The target is a cystatin-B-like protein from *Pristiophorus japonicus*; the sequence used may be one domain of it.

Target sequence: MDPTHPILGAPTSTEAVTEEIQQLVQSLKTDVEKELNRKFKIFHAISYKSQLVSGTNYFVKILVGDANDYIHVYIYRPLPQSKNKPCVNGVQTDKKLFDDIHHFSGTCQQQSS

The binder is a minibinder of 80 residues, and the first running best is the starting design.

Starting design: QEEEEEEKYTIIFSLVLAAIYDKFSKEQKRIIISKLGKILGEFELEDFERFLSRKFPKEFEEEQEVVREFFREEIEKRRQ

Folding the sequences together gives this model.
Amino acid sequence: MDPTHPILGAPTSTEAVTEEIQQLVQSLKTDVEKELNRKFKIFHAISYKSQLVSGTNYFVKILVGDANDYIHVYIYRPLPQSKNKPCVNGVQTDKKLFDDIHHFSGTCQQQSS
Amino acid sequence: QEEEEEEKYTIIFSLVLAAIYDKFSKEQKRIIISKLGKILGEFELEDFERFLSRKFPKEFEEEQEVVREFFREEIEKRRQ
């Protein structure tokens, strides 16, 4: 395996949230609220992993309450030429601070036909 | 006002713990430190420590100590 070329499709290690990622997450807040039928007073991305696909998957740990109340949100950001918008591909609730971000297999590919 | 302060401290607590336990790089830690300055304005460690003890009197005791050590190390770095 060539160590100078990371494996395409493998998720990154967990990283600090950038301004760009926080804005992406905030733009999808309403979609997450609709999926969970819950309004969030606190909705702040804490850390994330990304994964190259045809576009990018983002797996984001989001603080939604006291320091032990998190959700994990799986976001698909399509390639620009697809003309599809980012979407929430899945949400896991009742997460704790130390729950690792990983292993969600949802997709939004049905929207791009 | 005081509710906004609690939200800010909760976010800071979560961000610092994530940086420590997810082993963020020095550059990623700088991102978090920059956010701390923007979130708090003037940061006073004693106020943050009182908040943690008041908000979580019997919870996160090890994590609270880990966060205190993080800030002590950052203060020590500035002195060198």

Everything here is computed, not measured: the complexes are modelled, and each change in binding reflects how a structure prediction model rates that variant's interface.

Trial 1 combines K55L and E63D, written K55->L + E63->D. The pair is predicted to bind much worse, so the starting design remains the running best. In that design, the binder's K55, on helix 3, forms a salt bridge with the target's D66, and E63, on helix 4, lies against the target's F98. Leucine has no charge to offer D66, and aspartate is a shorter acid than glutamate. Loss of the K55 charge pairing probably contributes, but the model cannot place this variant reliably, so its actual contacts remain unknown.

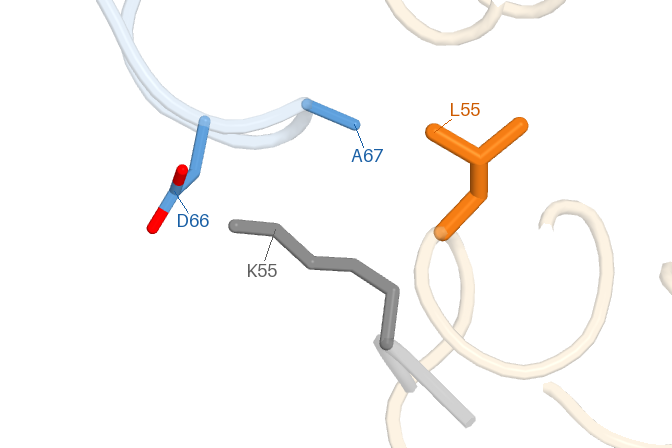
K55->L laid onto the earlier design's pose, with the old side chain in gray, the new one in orange and the target's D66 and A67 in blue. These views use one predicted model apiece and draw its polar contacts as dashes; only those that persist from model to model count as bonds in the text.

Trial 2 tests D22->N + F24->Y. Predicted affinity rises, and both substitutions are carried forward. N22, on helix 1 of the binder, still touches the target's T14, as D22 did. Position 24 is in a loop, where phenylalanine packs against T14, E15 and A16. Tyrosine keeps the contacts with E15 and A16, gives up T14, and adds side-chain hydrogen bonds to the backbone of E15 and A16. A likely reason for the gain is that tyrosine keeps an aromatic ring here while adding a polar group, though the share owed to N22 is unknown.

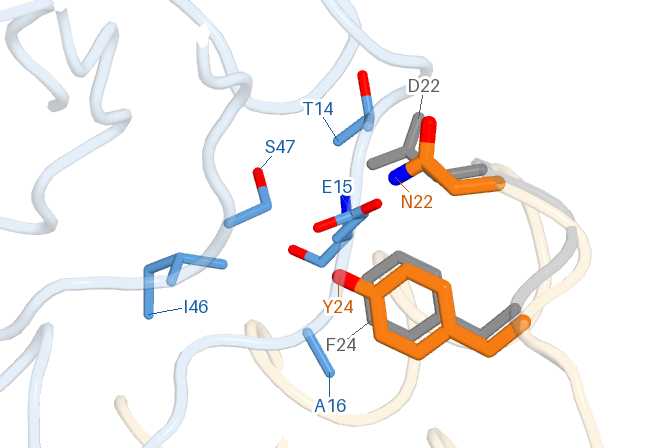
F24->Y and D22->N beside the target's T14, E15, A16, I46 and S47.

Trial 3 brings T10->Y + Q28->H. It is less likely to bind, by the model, and neither substitution is kept. On helix 1, the binder's T10 sits against the target's L63, D66 and A67; tyrosine keeps the last two but loses L63. On helix 2, Q28 rests on E15 and A16, while histidine finds no steady partner. The neighboring I31 and I32 also lose their contact with A16. Tyrosine's extra bulk may suit this spot poorly, but the histidine could be equally to blame.

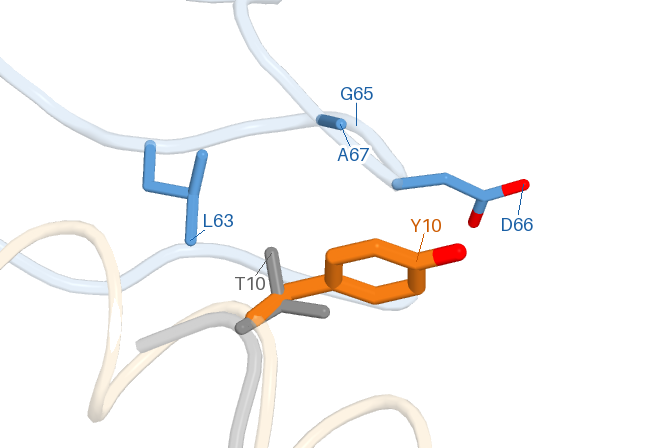
T10->Y beside the target's L63, G65, D66 and A67.

Trial 4 pairs L15->V with Q28->Y, and is expected to reduce affinity sharply. The running best stays as it is. There, the binder's L15, on helix 1, packs against I46 in a target strand, and Q28 covers E15 and A16 from helix 2. Valine is smaller than leucine and may fill the space by I46 less well; tyrosine is much larger than glutamine. With no dependable placement for the variant, neither idea can be checked against new contacts.

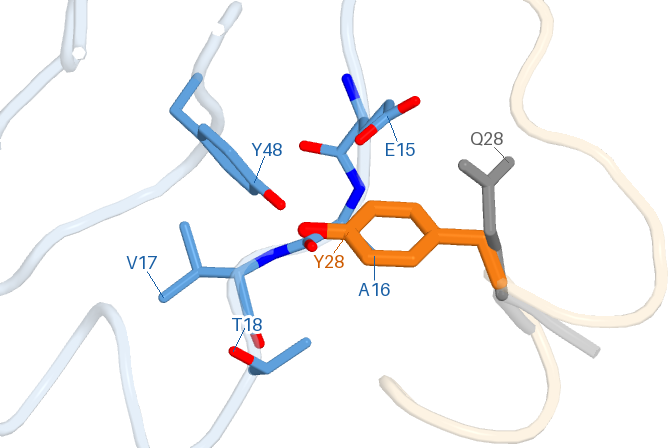
Q28->Y laid onto the earlier design's pose, near the target's E15, A16, V17, T18 and Y48.

Trial 5 makes E7->Y + N22->H, a pair predicted to be harmful; the running best is unchanged. The binder's E7, on helix 1, forms a salt bridge with the target's K41 and also touches I42. Tyrosine holds on to I42 and reaches D66, but it cannot replace the charge pairing. The binder's E3 loses its own salt bridge with K41, and F56 comes away from A67. H22 still touches T14, as N22 did. Weaker charge pairing around K41 is a plausible cause, even though L17 gains a contact with F98.

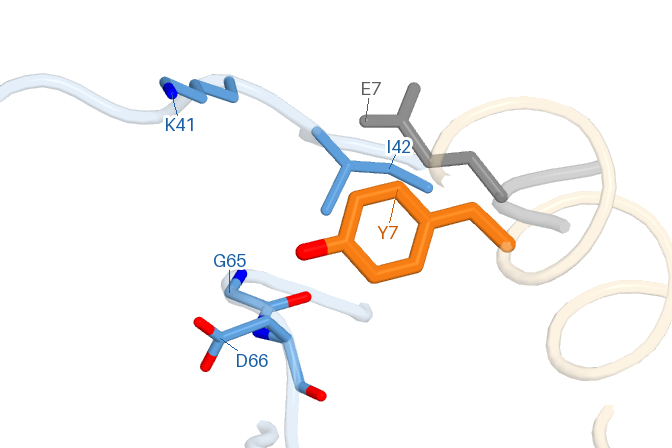
E7->Y beside the target's K41, I42, G65 and D66.

Trial 6 returns to two earlier positions with T10->H + Q28->F. By the model, this variant is far less likely to bind, and it is set aside. The threonine it replaces is a small side chain against L63, D66 and A67, and the glutamine is a polar one against E15 and A16. Both replacements are larger and bring a ring, which may be hard to fit. The model gives no trustworthy pose, so the contacts cannot show which change does more damage.

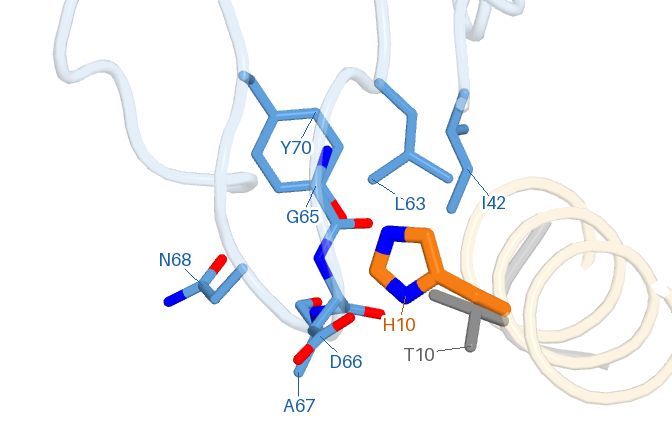
T10->H laid onto the earlier design's pose, near the target's I42, L63, G65, D66, A67, N68 and Y70.

Trial 7 introduces L15->I + K38->L. Predicted affinity falls steeply, and the running best stands. Isoleucine has the same number of carbons as leucine but a different shape, and at position 15 it makes only faint contact with the target's H44 and I46, where leucine packs firmly on I46. On helix 2, K38 is only marginally in touch with the target's E19, and L38 makes no lasting contact. I31 also leaves A16, and E63 leaves F98. The poorer fit at I46 is a reasonable suspect, but not a proven one.

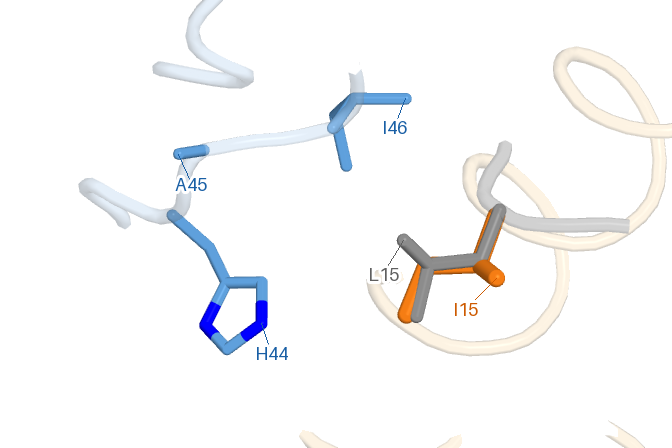
L15->I beside the target's H44, A45 and I46.

Trial 8 keeps the isoleucine idea but changes its partner: S14->A + L15->I. The combination is predicted to bind worse, and neither substitution is adopted. S14, on helix 1 of the binder, touches the target's I46 and Y70 and hydrogen-bonds to Y70. Alanine keeps both contacts without the bond. I15 again has only a loose hold on H44 and I46, and contacts made by T10, Q28 and I31 thin out. Leucine's shape may simply suit I46 better, but the two changes cannot be separated here.

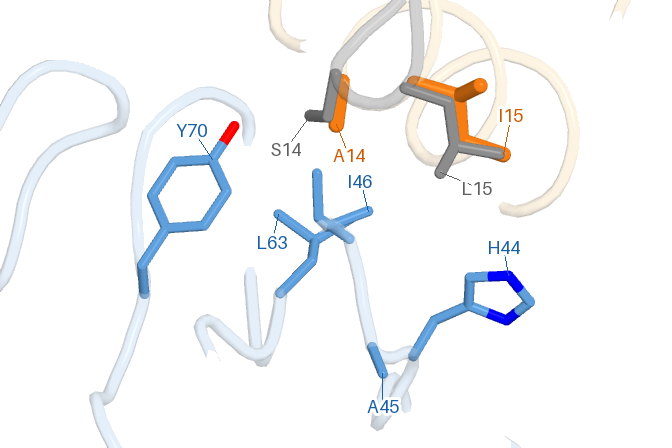
S14->A and L15->I beside the target's H44, A45, I46, L63 and Y70.

Trial 9 has S14->V + L17->F. It is expected to reduce affinity, so S14 and L17 remain. V14 still packs on I46 and Y70 but lacks the hydrogen bond to Y70. Further along helix 1, L17 sits on the target's L97, and the larger phenylalanine touches both L97 and F98. Around them, T10 and I11 lose L63, and E63 loses F98. The bulk added at both positions may disturb these neighbors, so the wider reach of F17 brings no predicted benefit.

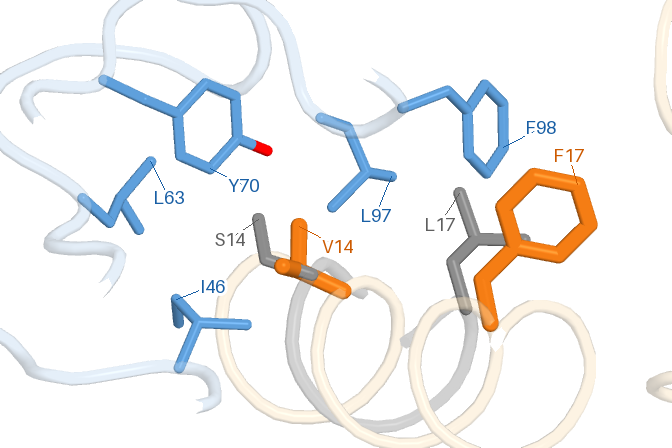
S14->V and L17->F beside the target's I46, L63, Y70, L97 and F98.

Trial 10 puts back the original acid at position 22 and alters helix 2: N22->D + I39->M. The model predicts worse binding, and N22 and I39 stay. D22 touches T14 just as N22 does, and position 39 has no steady target contact before or after. Y24 gains T14, while I11 loses L63. These small shifts do not account for the result.

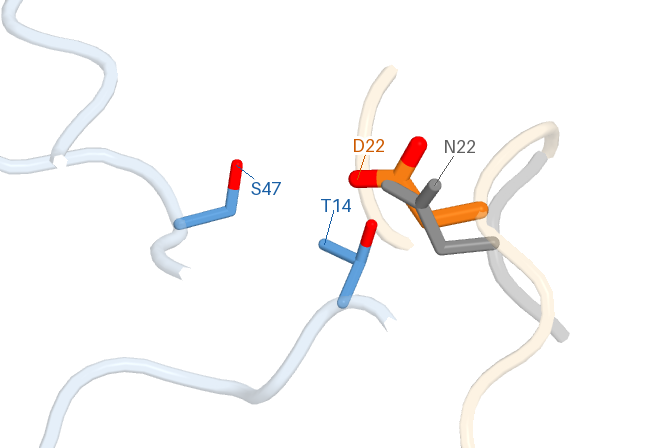
N22->D beside the target's T14 and S47.

Trial 11 joins S14->A with F56->Y. This pair is predicted to be helpful, and both substitutions enter the running best. A14 gives up the hydrogen bond to the target's Y70 but keeps I46 and Y70 and adds L63. In a loop of the binder, Y56 stays on A67, as F56 did, and gains a side-chain hydrogen bond to that residue's backbone. The new bond is a plausible source of the gain, and it comes despite lost contacts from T10 to L63 and from E63 to F98. Alanine's own contribution is not isolated.

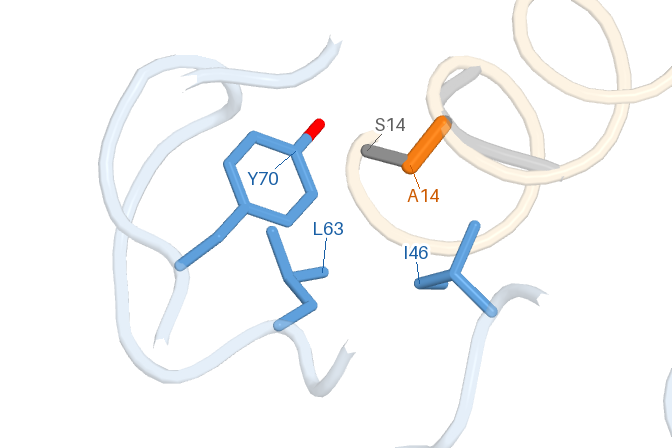
S14->A beside the target's I46, L63 and Y70.

Trial 12 changes helix 1 twice, with A18->M + Y21->G. Predicted affinity drops by a large margin, and the running best is retained. A18 is barely in reach of the target's I46 and L97; the longer methionine packs on both. Y21 lies on F98, whereas glycine, with no side chain, has no steady contact. K23 gains contacts with F98, but A14 loses I46 and Y70, and L15 loses I46. The bulk of M18 may displace these neighbors, with the missing aromatic ring at 21 as a second possible cost.

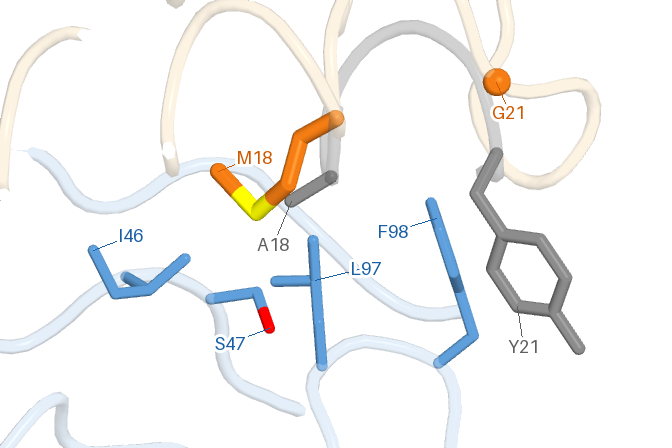
A18->M and Y21->G beside the target's I46, S47, L97 and F98.

Trial 13 tries E7->I + Y21->A. Predicted affinity is about the same, so the pair looks harmless, but it is not carried forward. I7 loses the salt bridge and its contact with the target's K41 while still packing on I42. A21 remains against F98 despite being much smaller than tyrosine. The binder's E59 gains a hydrogen bond to N68, which may offset part of the loss.

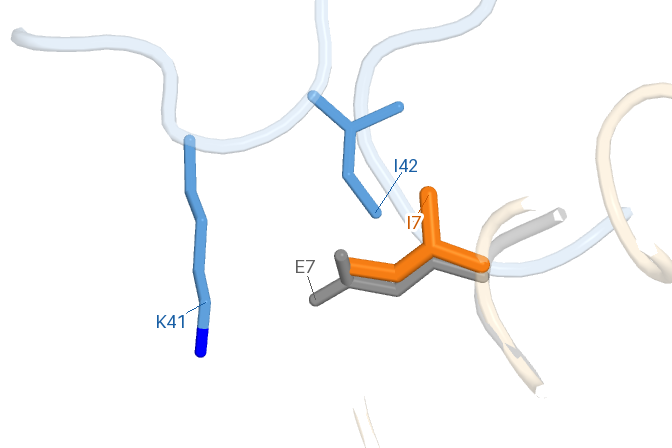
E7->I beside the target's K41 and I42.

Trial 14 consists of I11->M + L17->A, and is less likely to bind, by the model. Neither substitution is kept. On helix 1, I11 packs on the target's H44 and L63, and methionine holds only H44. L17 packs on L97, while the smaller alanine touches F98 instead. T10 trades D66 and A67 for L63, and F13 trades A67 for L97. The interface appears to resettle, possibly because A17 fills less space, and the new contacts do not make up for the old.

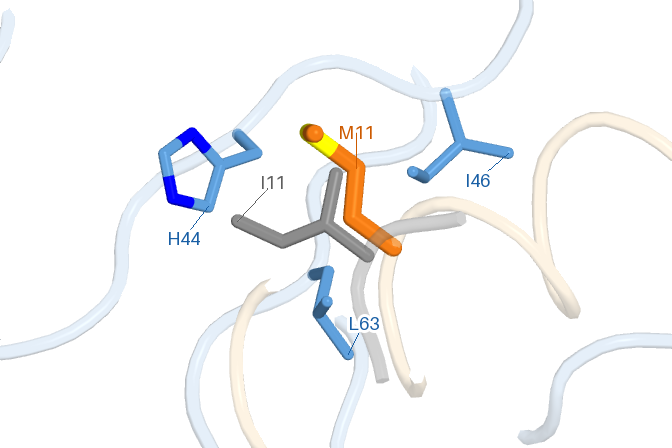
I11->M beside the target's H44, I46 and L63.

Trial 15 substitutes E3->L + K35->Q. It is expected to enhance affinity, and both changes join the running best. In the binder's first loop, E3 has a salt bridge with the target's K41; L3 replaces it with packing on K41 and I42. On helix 2, K35 makes only slight contact with V17, Q22 and A45, while Q35 forms a side-chain hydrogen bond to the backbone of V17. Y24 loses its bond to A16. Nonpolar contact with I42 and the new bond from Q35 may both help, in unknown proportion.

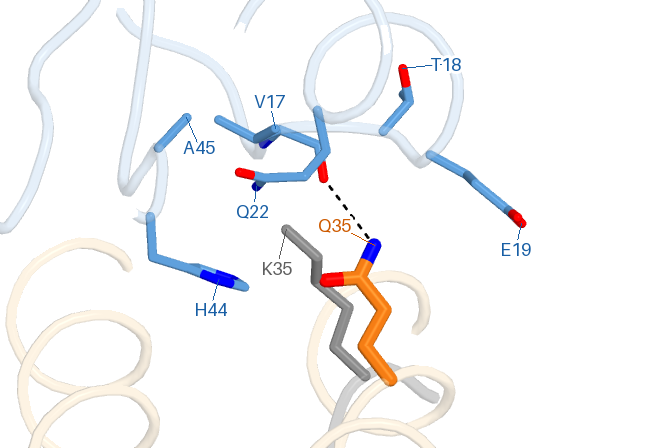
K35->Q beside the target's V17, T18, E19, Q22, H44 and A45.

Trial 16 couples L15->V with I31->N, and is predicted to bind worse. The running best keeps L15 and I31. V15 only grazes H44 and I46, where leucine packs on I46. On helix 2, I31 rests on the target's T18, but asparagine has no steady contact. L3 also loses I42. Both new side chains offer less nonpolar surface, which probably weakens the fit.

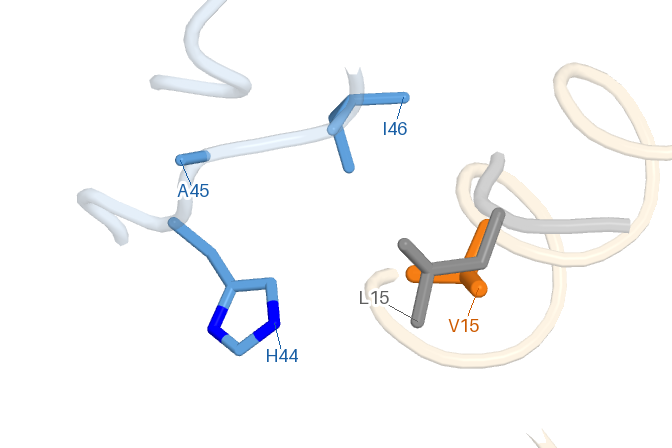
L15->V beside the target's H44, A45 and I46.

Trial 17 changes two loop positions, L3->K + Y24->R, and is predicted to be strongly harmful. L3 and Y24 are retained. K3 has no steady contact, and E7 loses both its packing and its salt bridge with K41. R24 gives up Y24's packing on E15 and A16 and its bond to the E15 backbone, gaining a side-chain hydrogen bond to the backbone of T14. Placing a positive lysine near the positive K41 is probably unfavorable, and the lost aromatic ring may add to the cost.

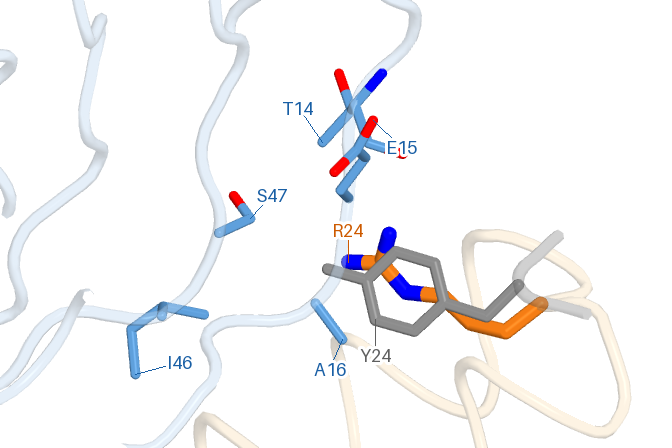
Y24->R beside the target's T14, E15, A16, I46 and S47.

Trial 18 tests L3->M + T10->S. Predicted affinity falls, and the running best does not change. M3 has no lasting contact, whereas L3 packs on K41 and I42. S10 barely meets L63 and loses T10's packing on D66 and A67. Serine is smaller than threonine, which may explain the thinner contact at position 10.

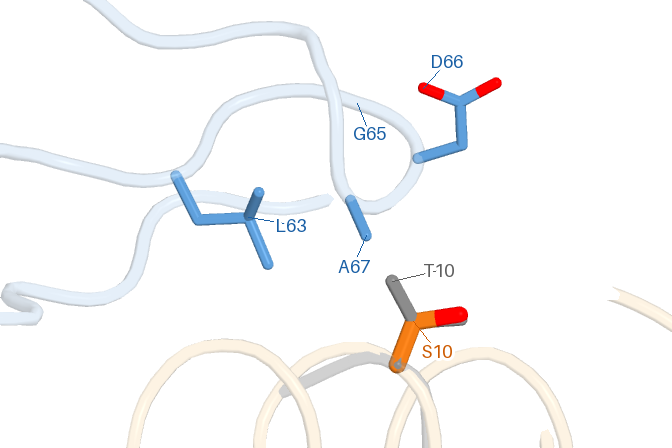
T10->S beside the target's L63, G65, D66 and A67.

Trial 19 involves Y24->Q + E59->D. The model expects weaker binding, so Y24 and E59 stay. Q24 keeps the side-chain hydrogen bond to the backbone of E15 and the packing on A16, but no longer packs on E15. On helix 4, E59 has a marginal contact with N68 that the shorter aspartate loses. F60 gains A67 and N68, and E63 gains F98, yet the prediction still worsens. The missing aromatic ring at 24 is a likely contributor.

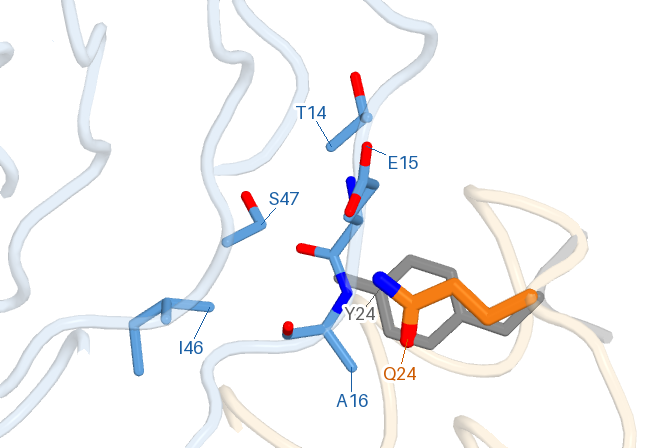
Y24->Q beside the target's T14, E15, A16, I46 and S47.

The overall best is therefore the design set in trial 15. It carries E3->L, S14->A, D22->N, F24->Y, K35->Q and F56->Y, and is predicted to bind far better than the starting design, with a confidently modelled interface.

Final design: QELEEEEKYTIIFALVLAAIYNKYSKEQKRIIISQLGKILGEFELEDFERFLSRKYPKEFEEEQEVVREFFREEIEKRRQ

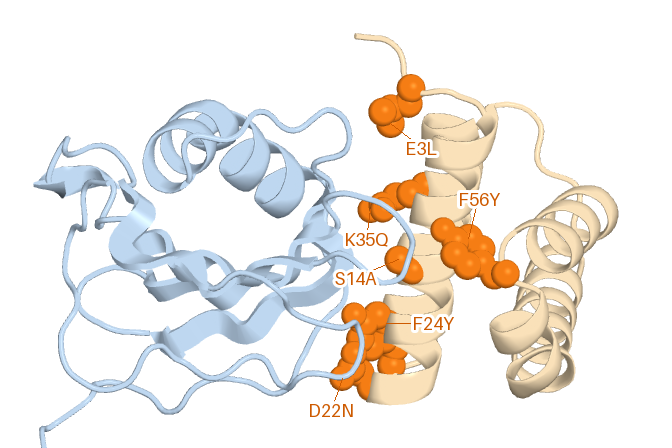
The whole final complex, with the target in pale blue, the binder in pale orange and the side chains that differ from the start as orange spheres.

What the predictions favor is a binder whose helix 1 lays small and nonpolar side chains along the target's strands, with loops and helix 2 reaching its exposed backbone. Every trial changes two positions, so each lesson about a single residue stays tentative.

At position 15, leucine against I46 is the steadiest choice: valine and isoleucine each appear in two trials, all predicted to be worse. Threonine at 10 also outlasts tyrosine, histidine and serine, which suggests a side chain of modest size beside D66 and A67. Alanine at 14 works alongside Y56 but not alongside I15, and the hydrogen bond it gives up to Y70 does not seem essential. L17 on L97 and I11 on H44 and L63 are also best left as they are.

Tyrosine suits the loop positions 24 and 56, where it combines packing with a hydrogen bond to the target's backbone. At 24, arginine and glutamine both come in losing pairs, even though each can still form such a bond, so the ring itself seems to matter. On helix 2, Q35 bonds to the backbone of V17, and Q28 is kept over histidine, tyrosine and phenylalanine.

Near K41 and I42, a nonpolar leucine at 3 beside an acidic E7 is the favored arrangement. Lysine at 3 is a poor prospect next to K41, and methionine loses the contact. E7 is less strict, since isoleucine comes through in a neutral pair while tyrosine falls in a losing one. K55, which pairs with D66 in the starting design, is best kept positive, though its only test also changes E63.

The things to avoid are extra bulk at 18, loss of nonpolar surface at 31, and the assumption that more contacts mean better binding. F17, M18 and the variant with Q24 all gain contacts somewhere and are still predicted to bind worse. N22 is favored over aspartate and histidine, but all three touch T14, so the contacts leave that preference unexplained.